An aspartate sits in a loop of our target, a DUF2188 domain-containing protein, with an arginine right beside it and two aromatic side chains close by. Facing this patch is our binder, an antibody Fv.

The target sequence: MSIRSLAKNLPADPDKAGWVLGWGVLRDRYPWHFVDVFADQTTARAEAQRRGAGYVVEFGSHRLGSDEFVCGVTPPEG

The starting antibody: VH: EVQLQQSGADLVKPGASVKLSCTASGFTVTKVHMHWVKQRPEQGLEWIGRINAKINRIKYDPKFQGKATITTDTSSNTAYLQLSSLTSEDTAVYYCASIDEDTGDFIAYWGQGTSVTVSS VL: DIQMTQSPASLSASVGETVTITCRASGNVRNRLAWYQQKQGKSPQLLVYSASNLADGVPSRFSGSGSGTQYSLKINSLQPEDFGSYYCQHALSSPDTFGGGTKLEIK

Here is the predicted structure of the unmutated complex.
Amino acid sequence: MSIRSLAKNLPADPDKAGWVLGWGVLRDRYPWHFVDVFADQTTARAEAQRRGAGYVVEFGSHRLGSDEFVCGVTPPEG
Amino acid sequence: EVQLQQSGADLVKPGASVKLSCTASGFTVTKVHMHWVKQRPEQGLEWIGRINAKINRIKYDPKFQGKATITTDTSSNTAYLQLSSLTSEDTAVYYCASIDEDTGDFIAYWGQGTSVTVSS
Amino acid sequence: DIQMTQSPASLSASVGETVTITCRASGNVRNRLAWYQQKQGKSPQLLVYSASNLADGVPSRFSGSGSGTQYSLKINSLQPEDFGSYYCQHALSSPDTFGGGTKLEIK
Repeated sequence: MSIRSLAKNLPADPDKAGWVLGWGVLRDRYPWHFVDVFADQTTARAEAQRRGAGYVVEFGSHRLGSDEFVCGVTPPEG
Repeated sequence: EVQLQQSGADLVKPGASVKLSCTASGFTVTKVHMHWVKQRPEQGLEWIGRINAKINRIKYDPKFQGKATITTDTSSNTAYLQLSSLTSEDTAVYYCASIDEDTGDFIAYWGQGTSVTVSS
Repeated sequence: DIQMTQSPASLSASVGETVTITCRASGNVRNRLAWYQQKQGKSPQLLVYSASNLADGVPSRFSGSGSGTQYSLKINSLQPEDFGSYYCQHALSSPDTFGGGTKLEIK
């Protein structure tokens, strides 16, 4: 799945120029697959459920225009 | 040739911390999941956790949450296991392991193990 | 969390015998199950993955079977090099728990 223009509305990652913070949908088992990044967890969970087994939701940082995603960022309040 | 080379044995005091290393050759640690496994003397295997180093996603068995910290250094192709607040229950051999592309999510390669002994 | 109950805990057998080791999962693991052999003083080695696929280099006298919550490892015509410990592990959901192990000793 290609990166959508909606990712541009996500908050910038203060530590990584060109990256945005959001709820990533990805397949964590081998082989790895990044789907997309979302502003809210509920929308991300619905997408992961639609994708089926092996797809999970993580909050993290995503490089716009790529399939790169890094976990380990604390989600903001609400 | 895939190899996982683990750091040498450690003798440590209760309450201290230890950081074990596992250097991979024949593959890049960001290409597969890396696992850590504990084995107490004369006991079975216990899964500690795994890391997807490409995205820094780490999963732990709940019994090791707060005890174990798994990290990687991709520039040195090395995975780490840090154990904190050591007690005699932490005396064990610790294995690093990796999956293989052909077997999927199943551990296919094991390091030689690192013995950690916690004594006063 | 899915727990793996492995039986028997220990087993004595003679060279040439056929033995079966079992694992019961507390929930359906959908054939995402592996078997490992660990010889005394050595690291574990993969024998079977995805419930029934032999890993490269594993002799055909080893076989895995089962589905759902019940899985077995069968060793036909035991050889001296087969004695050691055997573990199952599921890879369905974290934690990827191991069974308690089976020590296979020469009678």

Numbering runs sequentially along each chain. Antibody residues are labelled heavy-chain or light-chain, and all others belong to the target. Every structure and every change in binding here is computed, and none is measured.

Our aspartate is Asp28, and at the start it meets heavy-chain His33, Arg50, Asn52 and Arg57. Its neighbor Arg29 pairs with light-chain Asp96, and Tyr30 lies against the third heavy-chain binding loop, CDR-H3. CDR-H2 covers the target's Leu26, Trp32, Phe69 and Cys71. Each candidate is made from the current lead and compared with it.

## Candidate 1

We begin with heavy-chain Lys54Arg + light-chain Ala91Phe. The lysine rests on the target's Trp32, and the alanine only grazes Arg29. With these edits, the binder appears in the model to bind just as tightly, so we keep the starting design.

The arginine stays on Trp32 and adds a salt bridge to Asp67, while the phenylalanine makes a backbone hydrogen bond to Arg29. Light-chain Arg32 also comes near Arg29, and that repulsion may offset the gains.

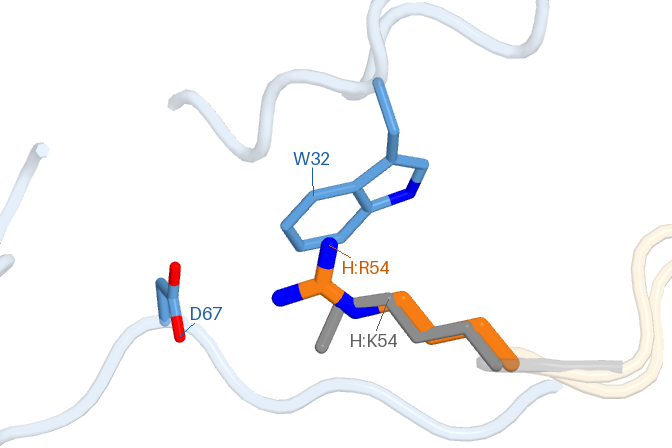
Heavy-chain Lys54Arg with the target's Trp32 and Asp67, showing the old side chain in gray, the new one in orange and target residues in blue. Each close-up shows one of several predicted models, with close polar atoms joined by dashes; the text goes by what most predictions agree on, which may be fewer bonds.

## Candidate 2

Next is heavy-chain Val32Tyr + Ile55Leu. The valine has no lasting target contact. The isoleucine, in CDR-H2, nestles against Leu26, Trp32, Phe69 and Cys71, and its backbone hydrogen-bonds to that of Cys71. Following these edits, predicted binding is about as strong as before, and neither is kept.

The tyrosine reaches Tyr30. The leucine retains Leu26, Trp32 and the backbone bond but packs against neither Phe69 nor Cys71, so this may be an even trade.

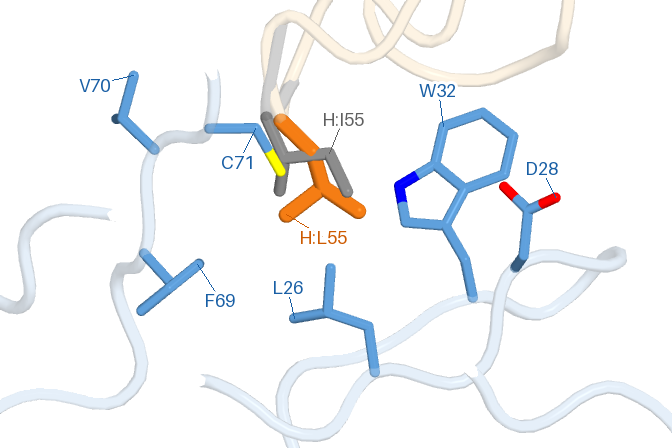
Heavy-chain Ile55Leu among the target's Leu26, Trp32, Phe69 and Cys71.

## Candidate 3

Now take heavy-chain Lys54Ala + light-chain Ser93Glu. The lysine lies on Trp32, and the serine brushes Arg29. The model reports essentially unaltered binding, and the lead stands.

Even alanine reaches Trp32, while the glutamate finds no stable partner. Heavy-chain position 54 seems to need neither length nor charge.

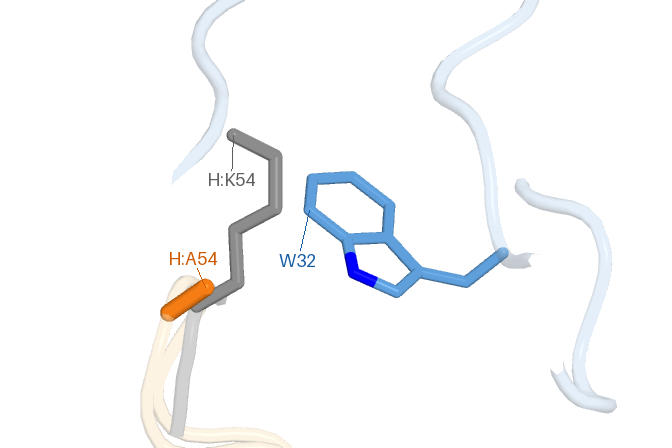
Heavy-chain Lys54Ala beside the target's Trp32.

## Candidate 4

Heavy-chain Arg50Lys changes a CDR-H2 residue that forms a salt bridge with Asp28 but also sits near the positive Arg29. The edit renders the binder stickier in the prediction, and this becomes the current lead.

Lysine keeps the bridge without crowding Arg29 in this structure, so a smaller charged group may fit better between the target's opposite charges. That explanation is tentative, because light-chain Asp96 loses its bridge to Arg29 and light-chain Arg32 moves up against the same residue.

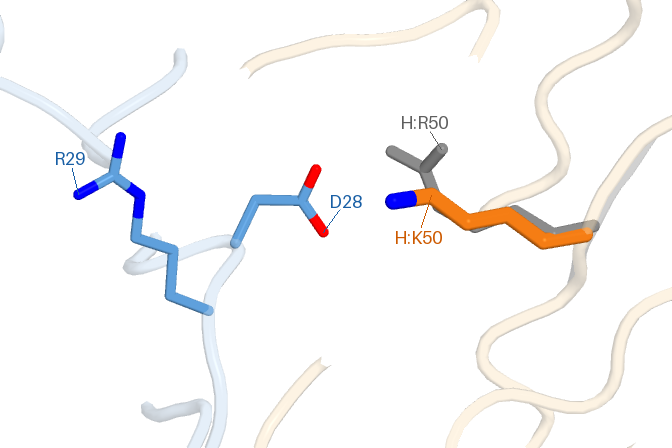
Heavy-chain Arg50Lys with the target's Asp28 and Arg29.

## Candidate 5

Heavy-chain Ile55Val shortens the side chain lying among Leu26, Trp32, Phe69 and Cys71. With valine, the modelled binder appears to hold on just as tightly, and isoleucine stays.

Trp32 drops out of reach, but the other contacts and the backbone bond survive. This patch apparently tolerates a smaller hydrophobic group.

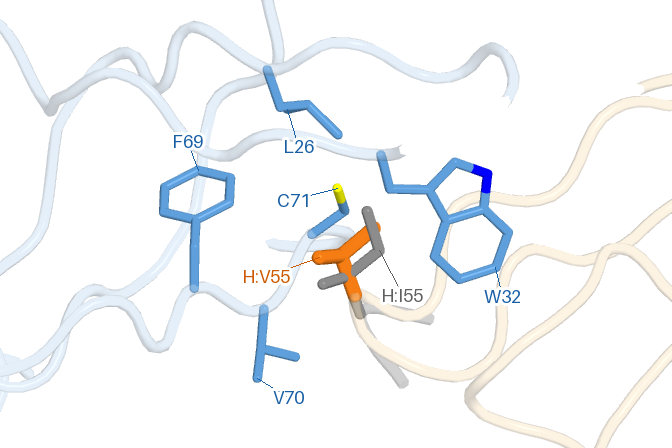
Heavy-chain Ile55Val with the target's Leu26, Trp32, Phe69 and Cys71.

## Candidate 6

Heavy-chain Ile55Arg + Gly104Arg replaces that same isoleucine, along with a CDR-H3 glycine that only skims Tyr30. Following these edits, the binder is predicted to bind more strongly, and both go into the lead.

Heavy-chain Arg55 lies along Leu26 and Phe69, keeps the Cys71 bond, and adds hydrogen bonds to the backbone of Asp67 and Phe69. Heavy-chain Arg104 settles on Tyr30 as heavy-chain Ile99 and Glu101 leave it. Arginine suits both backbone carbonyls and aromatic rings, so either edit could be responsible.

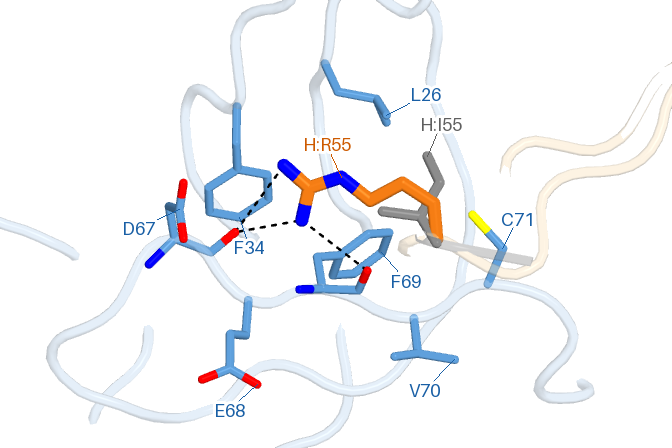
Heavy-chain Ile55Arg with the target's Leu26, Asp67, Phe69 and Cys71.

## Candidate 7

We turn to heavy-chain Asp105Pro + light-chain Arg30Phe. The aspartate, in CDR-H3, rests against Tyr30, and the arginine makes only glancing contact with Ala53. The model gives severely impaired binding, and we discard both edits.

No reliable bound arrangement emerges, so there are no new contacts to read. Proline may distort CDR-H3, but we cannot separate the two edits.

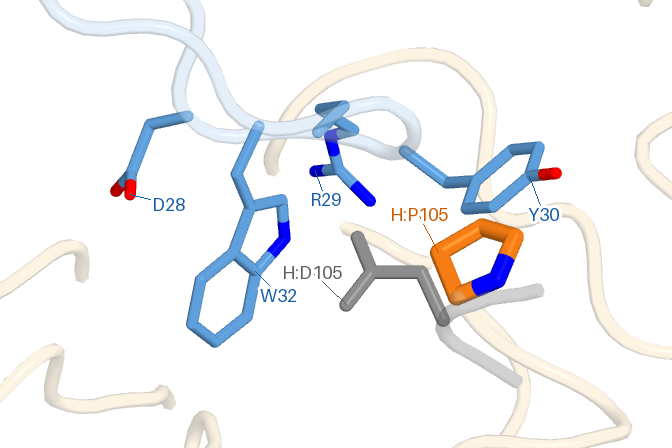
Heavy-chain Asp105Pro, laid onto the lead's pose, near the target's Arg29 and Tyr30.

## Candidate 8

Heavy-chain Arg55Pro replaces the residue that touches Leu26 and Phe69 and hydrogen-bonds to the backbone of Asp67, Phe69 and Cys71. It renders the binder far less sticky in the prediction, so arginine remains.

The model cannot place this antibody with confidence. Isoleucine, leucine, valine and arginine all kept the backbone bond to Cys71. Proline has no amide hydrogen and restricts the backbone, so it plausibly disrupts that pairing.

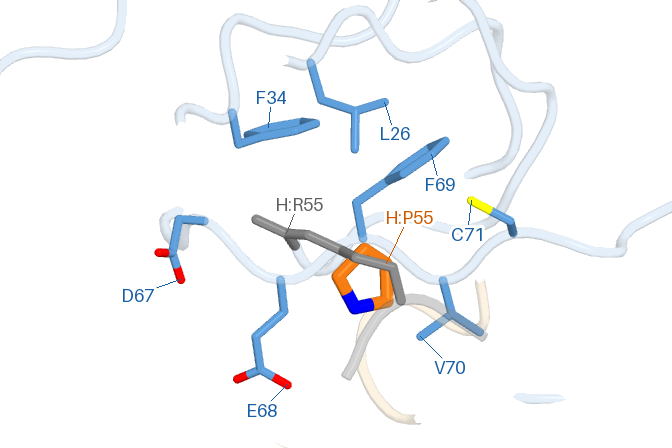
Heavy-chain Arg55Pro, laid onto the lead's pose, with the target's Leu26, Asp67, Phe69 and Cys71.

## Candidate 9

Heavy-chain Val32Leu alters a CDR-H1 residue that now just brushes Trp32. With leucine, the binder appears in the model to bind about as tightly, and we stay with valine.

The leucine makes no lasting contact. As with the earlier tyrosine, extra bulk here seems to offer little.

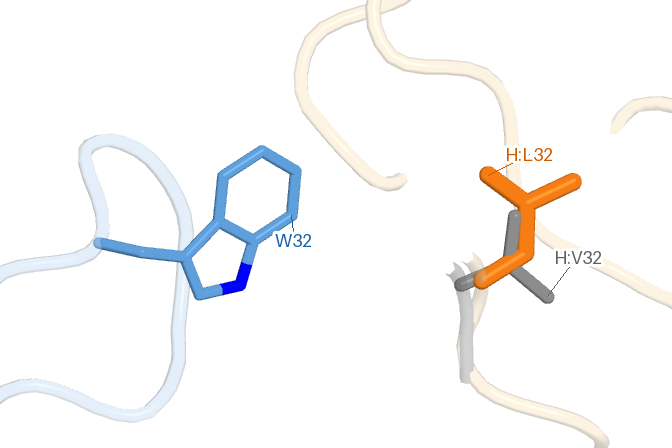
Heavy-chain Val32Leu near the target's Trp32.

## Candidate 10

Light-chain Asp96Pro changes a CDR-L3 residue that, in the current lead, again forms a salt bridge with Arg29. Following this edit, predicted binding is much weaker, and the aspartate stays.

Proline does not engage the target, and light-chain Arg32 approaches Arg29 with the same charge. The lost bridge probably matters, but candidate 4 did well without it, so a change in loop shape may contribute too.

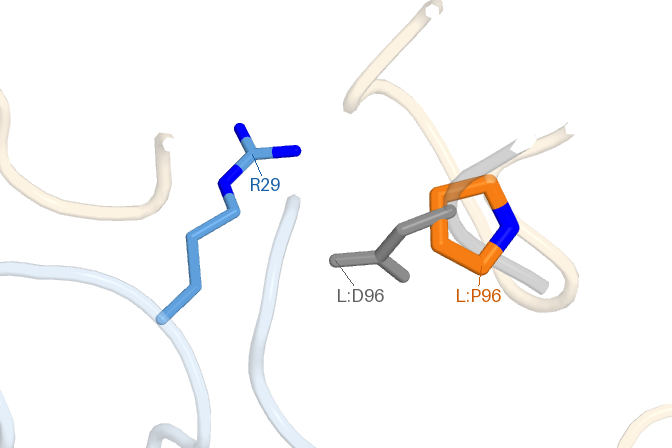
Light-chain Asp96Pro with the target's Arg29.

## Candidate 11

Light-chain Arg30Thr revisits the CDR-L1 arginine that grazes Ala53. The model reports roughly unaltered binding, and the lead is unchanged.

Threonine has no regular partner, and a few heavy-chain contacts slip at no evident cost. The arginine looks dispensable.

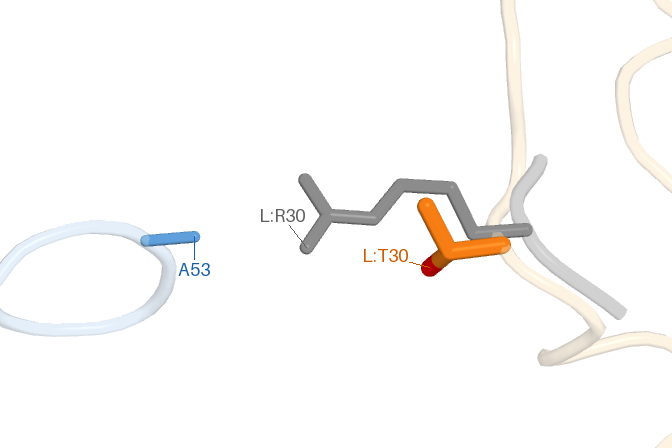
Light-chain Arg30Thr near the target's Ala53.

## Candidate 12

Heavy-chain Asp100Ser + Asp105Pro changes two CDR-H3 aspartates, the first without a consistent contact and the second lying on Tyr30. The pair renders the binder far less sticky in the prediction, and neither is kept.

Again the model finds no dependable complex. This candidate shares its proline with candidate 7, which makes that edit the likely cause, although it is never tested alone.

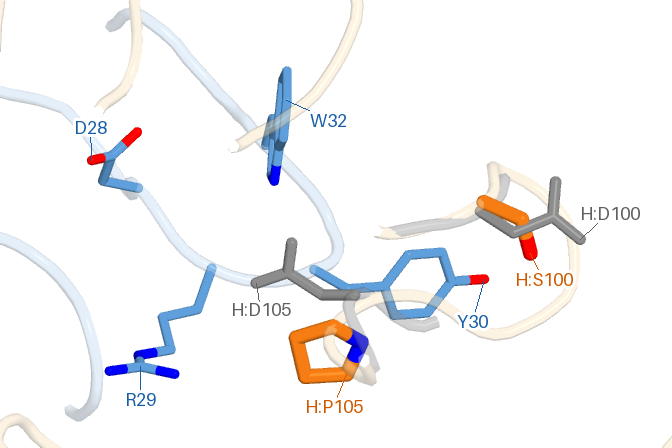
Heavy-chain Asp100Ser + Asp105Pro, laid onto the lead's pose, with the target's Asp28, Arg29, Tyr30 and Trp32.

## Candidate 13

Heavy-chain Arg57His replaces a CDR-H2 residue that forms salt bridges with both Asp28 and Glu58 and leans on Cys71. With histidine, the modelled binder appears to bind less tightly, so we keep arginine.

Histidine touches the same residues but offers hydrogen bonds in place of salt bridges. Heavy-chain Arg55 and Lys59 pick up the two acids, apparently without compensating. A full positive charge seems to belong at this spot.

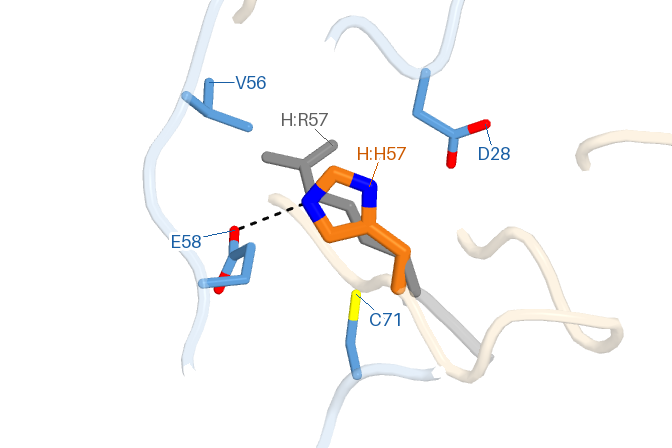
Heavy-chain Arg57His with the target's Asp28, Glu58 and Cys71.

## Candidate 14

Now consider heavy-chain His33Met + light-chain Ser93Asp. The histidine, in CDR-H1, hydrogen-bonds to Asp28 and lies against it and Trp32, while the serine hardly reaches Arg29. Following these edits, the binder is expected to bind far more weakly, and both are dropped.

Methionine keeps only Trp32, heavy-chain Asn52 also lets go of Asp28, and the new aspartate finds no partner. Stripping polar contacts from Asp28 is the likelier cause, though the edits are not separated.

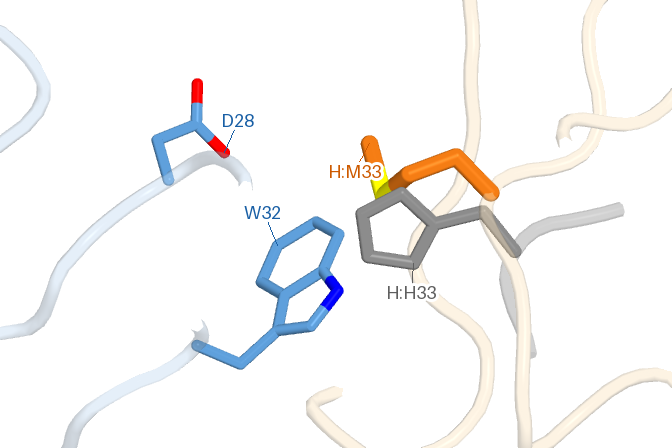
Heavy-chain His33Met with the target's Asp28 and Trp32.

## Candidate 15

Next comes heavy-chain Arg55Phe + light-chain Ser94Asp. The arginine spans Leu26 and Phe69 with its hydrogen bonds to the target backbone, and the serine, in CDR-L3, hydrogen-bonds to Arg29. The model gives improved binding, and this becomes the current lead.

Phenylalanine sits against Leu26, Trp32 and Phe34 and preserves the backbone bond to Cys71. The aspartate turns a hydrogen bond with Arg29 into a salt bridge. Aromatic packing and charge pairing could each help, and we cannot divide the credit.

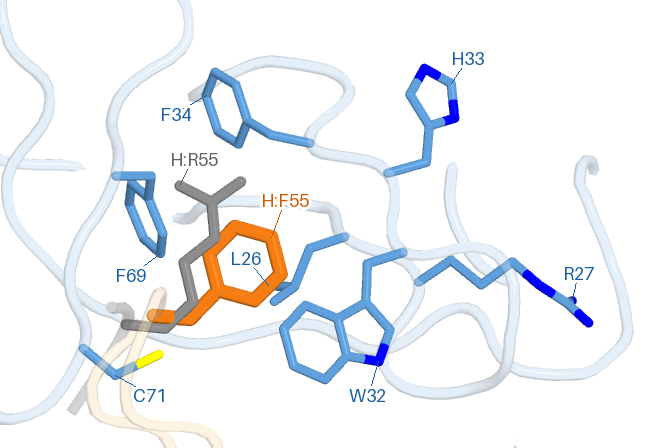
Heavy-chain Arg55Phe with the target's Leu26, Trp32, Phe34 and Cys71.

## Candidate 16

Heavy-chain Arg57Tyr returns to the arginine that bridges Asp28 and Glu58 and also contacts Val56 and Cys71. The edit renders the binder less sticky in the prediction, and arginine stays.

Tyrosine covers the same residues but forms neither salt bridge. Together with the histidine result, this suggests that filling the space cannot replace the charge.

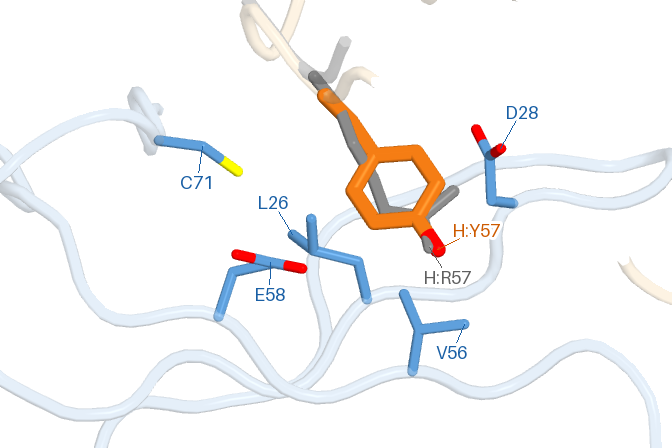
Heavy-chain Arg57Tyr with the target's Asp28, Val56, Glu58 and Cys71.

## Candidate 17

Light-chain Ser93Gln + Asp94Asn changes the serine that brushes Arg29 and the aspartate that pairs with it. With these edits, the modelled binder appears to bind less tightly, and the lead stands.

Neither amide holds on to the target, and heavy-chain Lys50 loses its bridge to Asp28. Heavy-chain Asp105 picks up Arg29, seemingly to little avail. The result is consistent with a useful negative charge at light-chain position 94, although the glutamine may play a part.

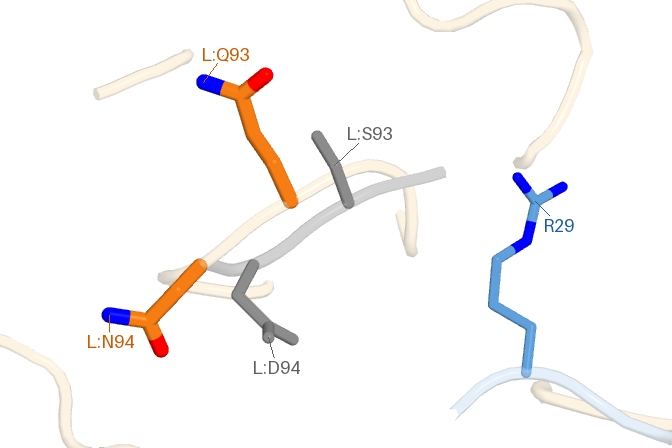
Light-chain Ser93Gln + Asp94Asn with the target's Arg29.

## What the target wants

The best design is candidate 15, which carries heavy-chain Arg50Lys + Ile55Phe + Gly104Arg and light-chain Ser94Asp relative to the start. It is predicted to bind far better than the starting antibody, with a confidently modelled interface.

Its sequence: VH: EVQLQQSGADLVKPGASVKLSCTASGFTVTKVHMHWVKQRPEQGLEWIGKINAKFNRIKYDPKFQGKATITTDTSSNTAYLQLSSLTSEDTAVYYCASIDEDTRDFIAYWGQGTSVTVSS VL: DIQMTQSPASLSASVGETVTITCRASGNVRNRLAWYQQKQGKSPQLLVYSASNLADGVPSRFSGSGSGTQYSLKINSLQPEDFGSYYCQHALSDPDTFGGGTKLEIK

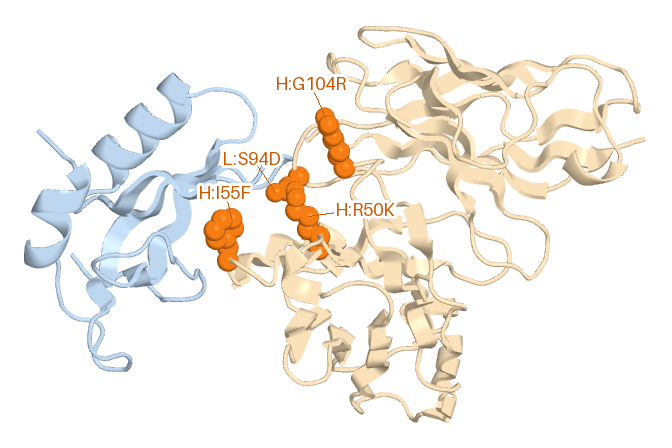
The final complex, with the target in pale blue, the binder in pale orange and the side chains that differ from the start as orange spheres.

The predictions favor surrounding the target's Asp28 with positive charges and hydrogen-bond donors: heavy-chain His33, Lys50, Asn52 and Arg57, the last also reaching Glu58. For Arg29 they favor acids at light-chain positions 94 and 96. Heavy-chain position 55 accepts varied side chains against Leu26 while its backbone pairs with Cys71, and the best design uses phenylalanine there. Heavy-chain Arg104 and Asp105 cover Tyr30.

Heavy-chain positions 32 and 54 and light-chain position 30 seem to have room for change. The predictions argue against removing the charge at heavy-chain position 57, probably against losing heavy-chain His33, and against proline at heavy-chain position 55, light-chain position 96 and, most likely, heavy-chain position 105.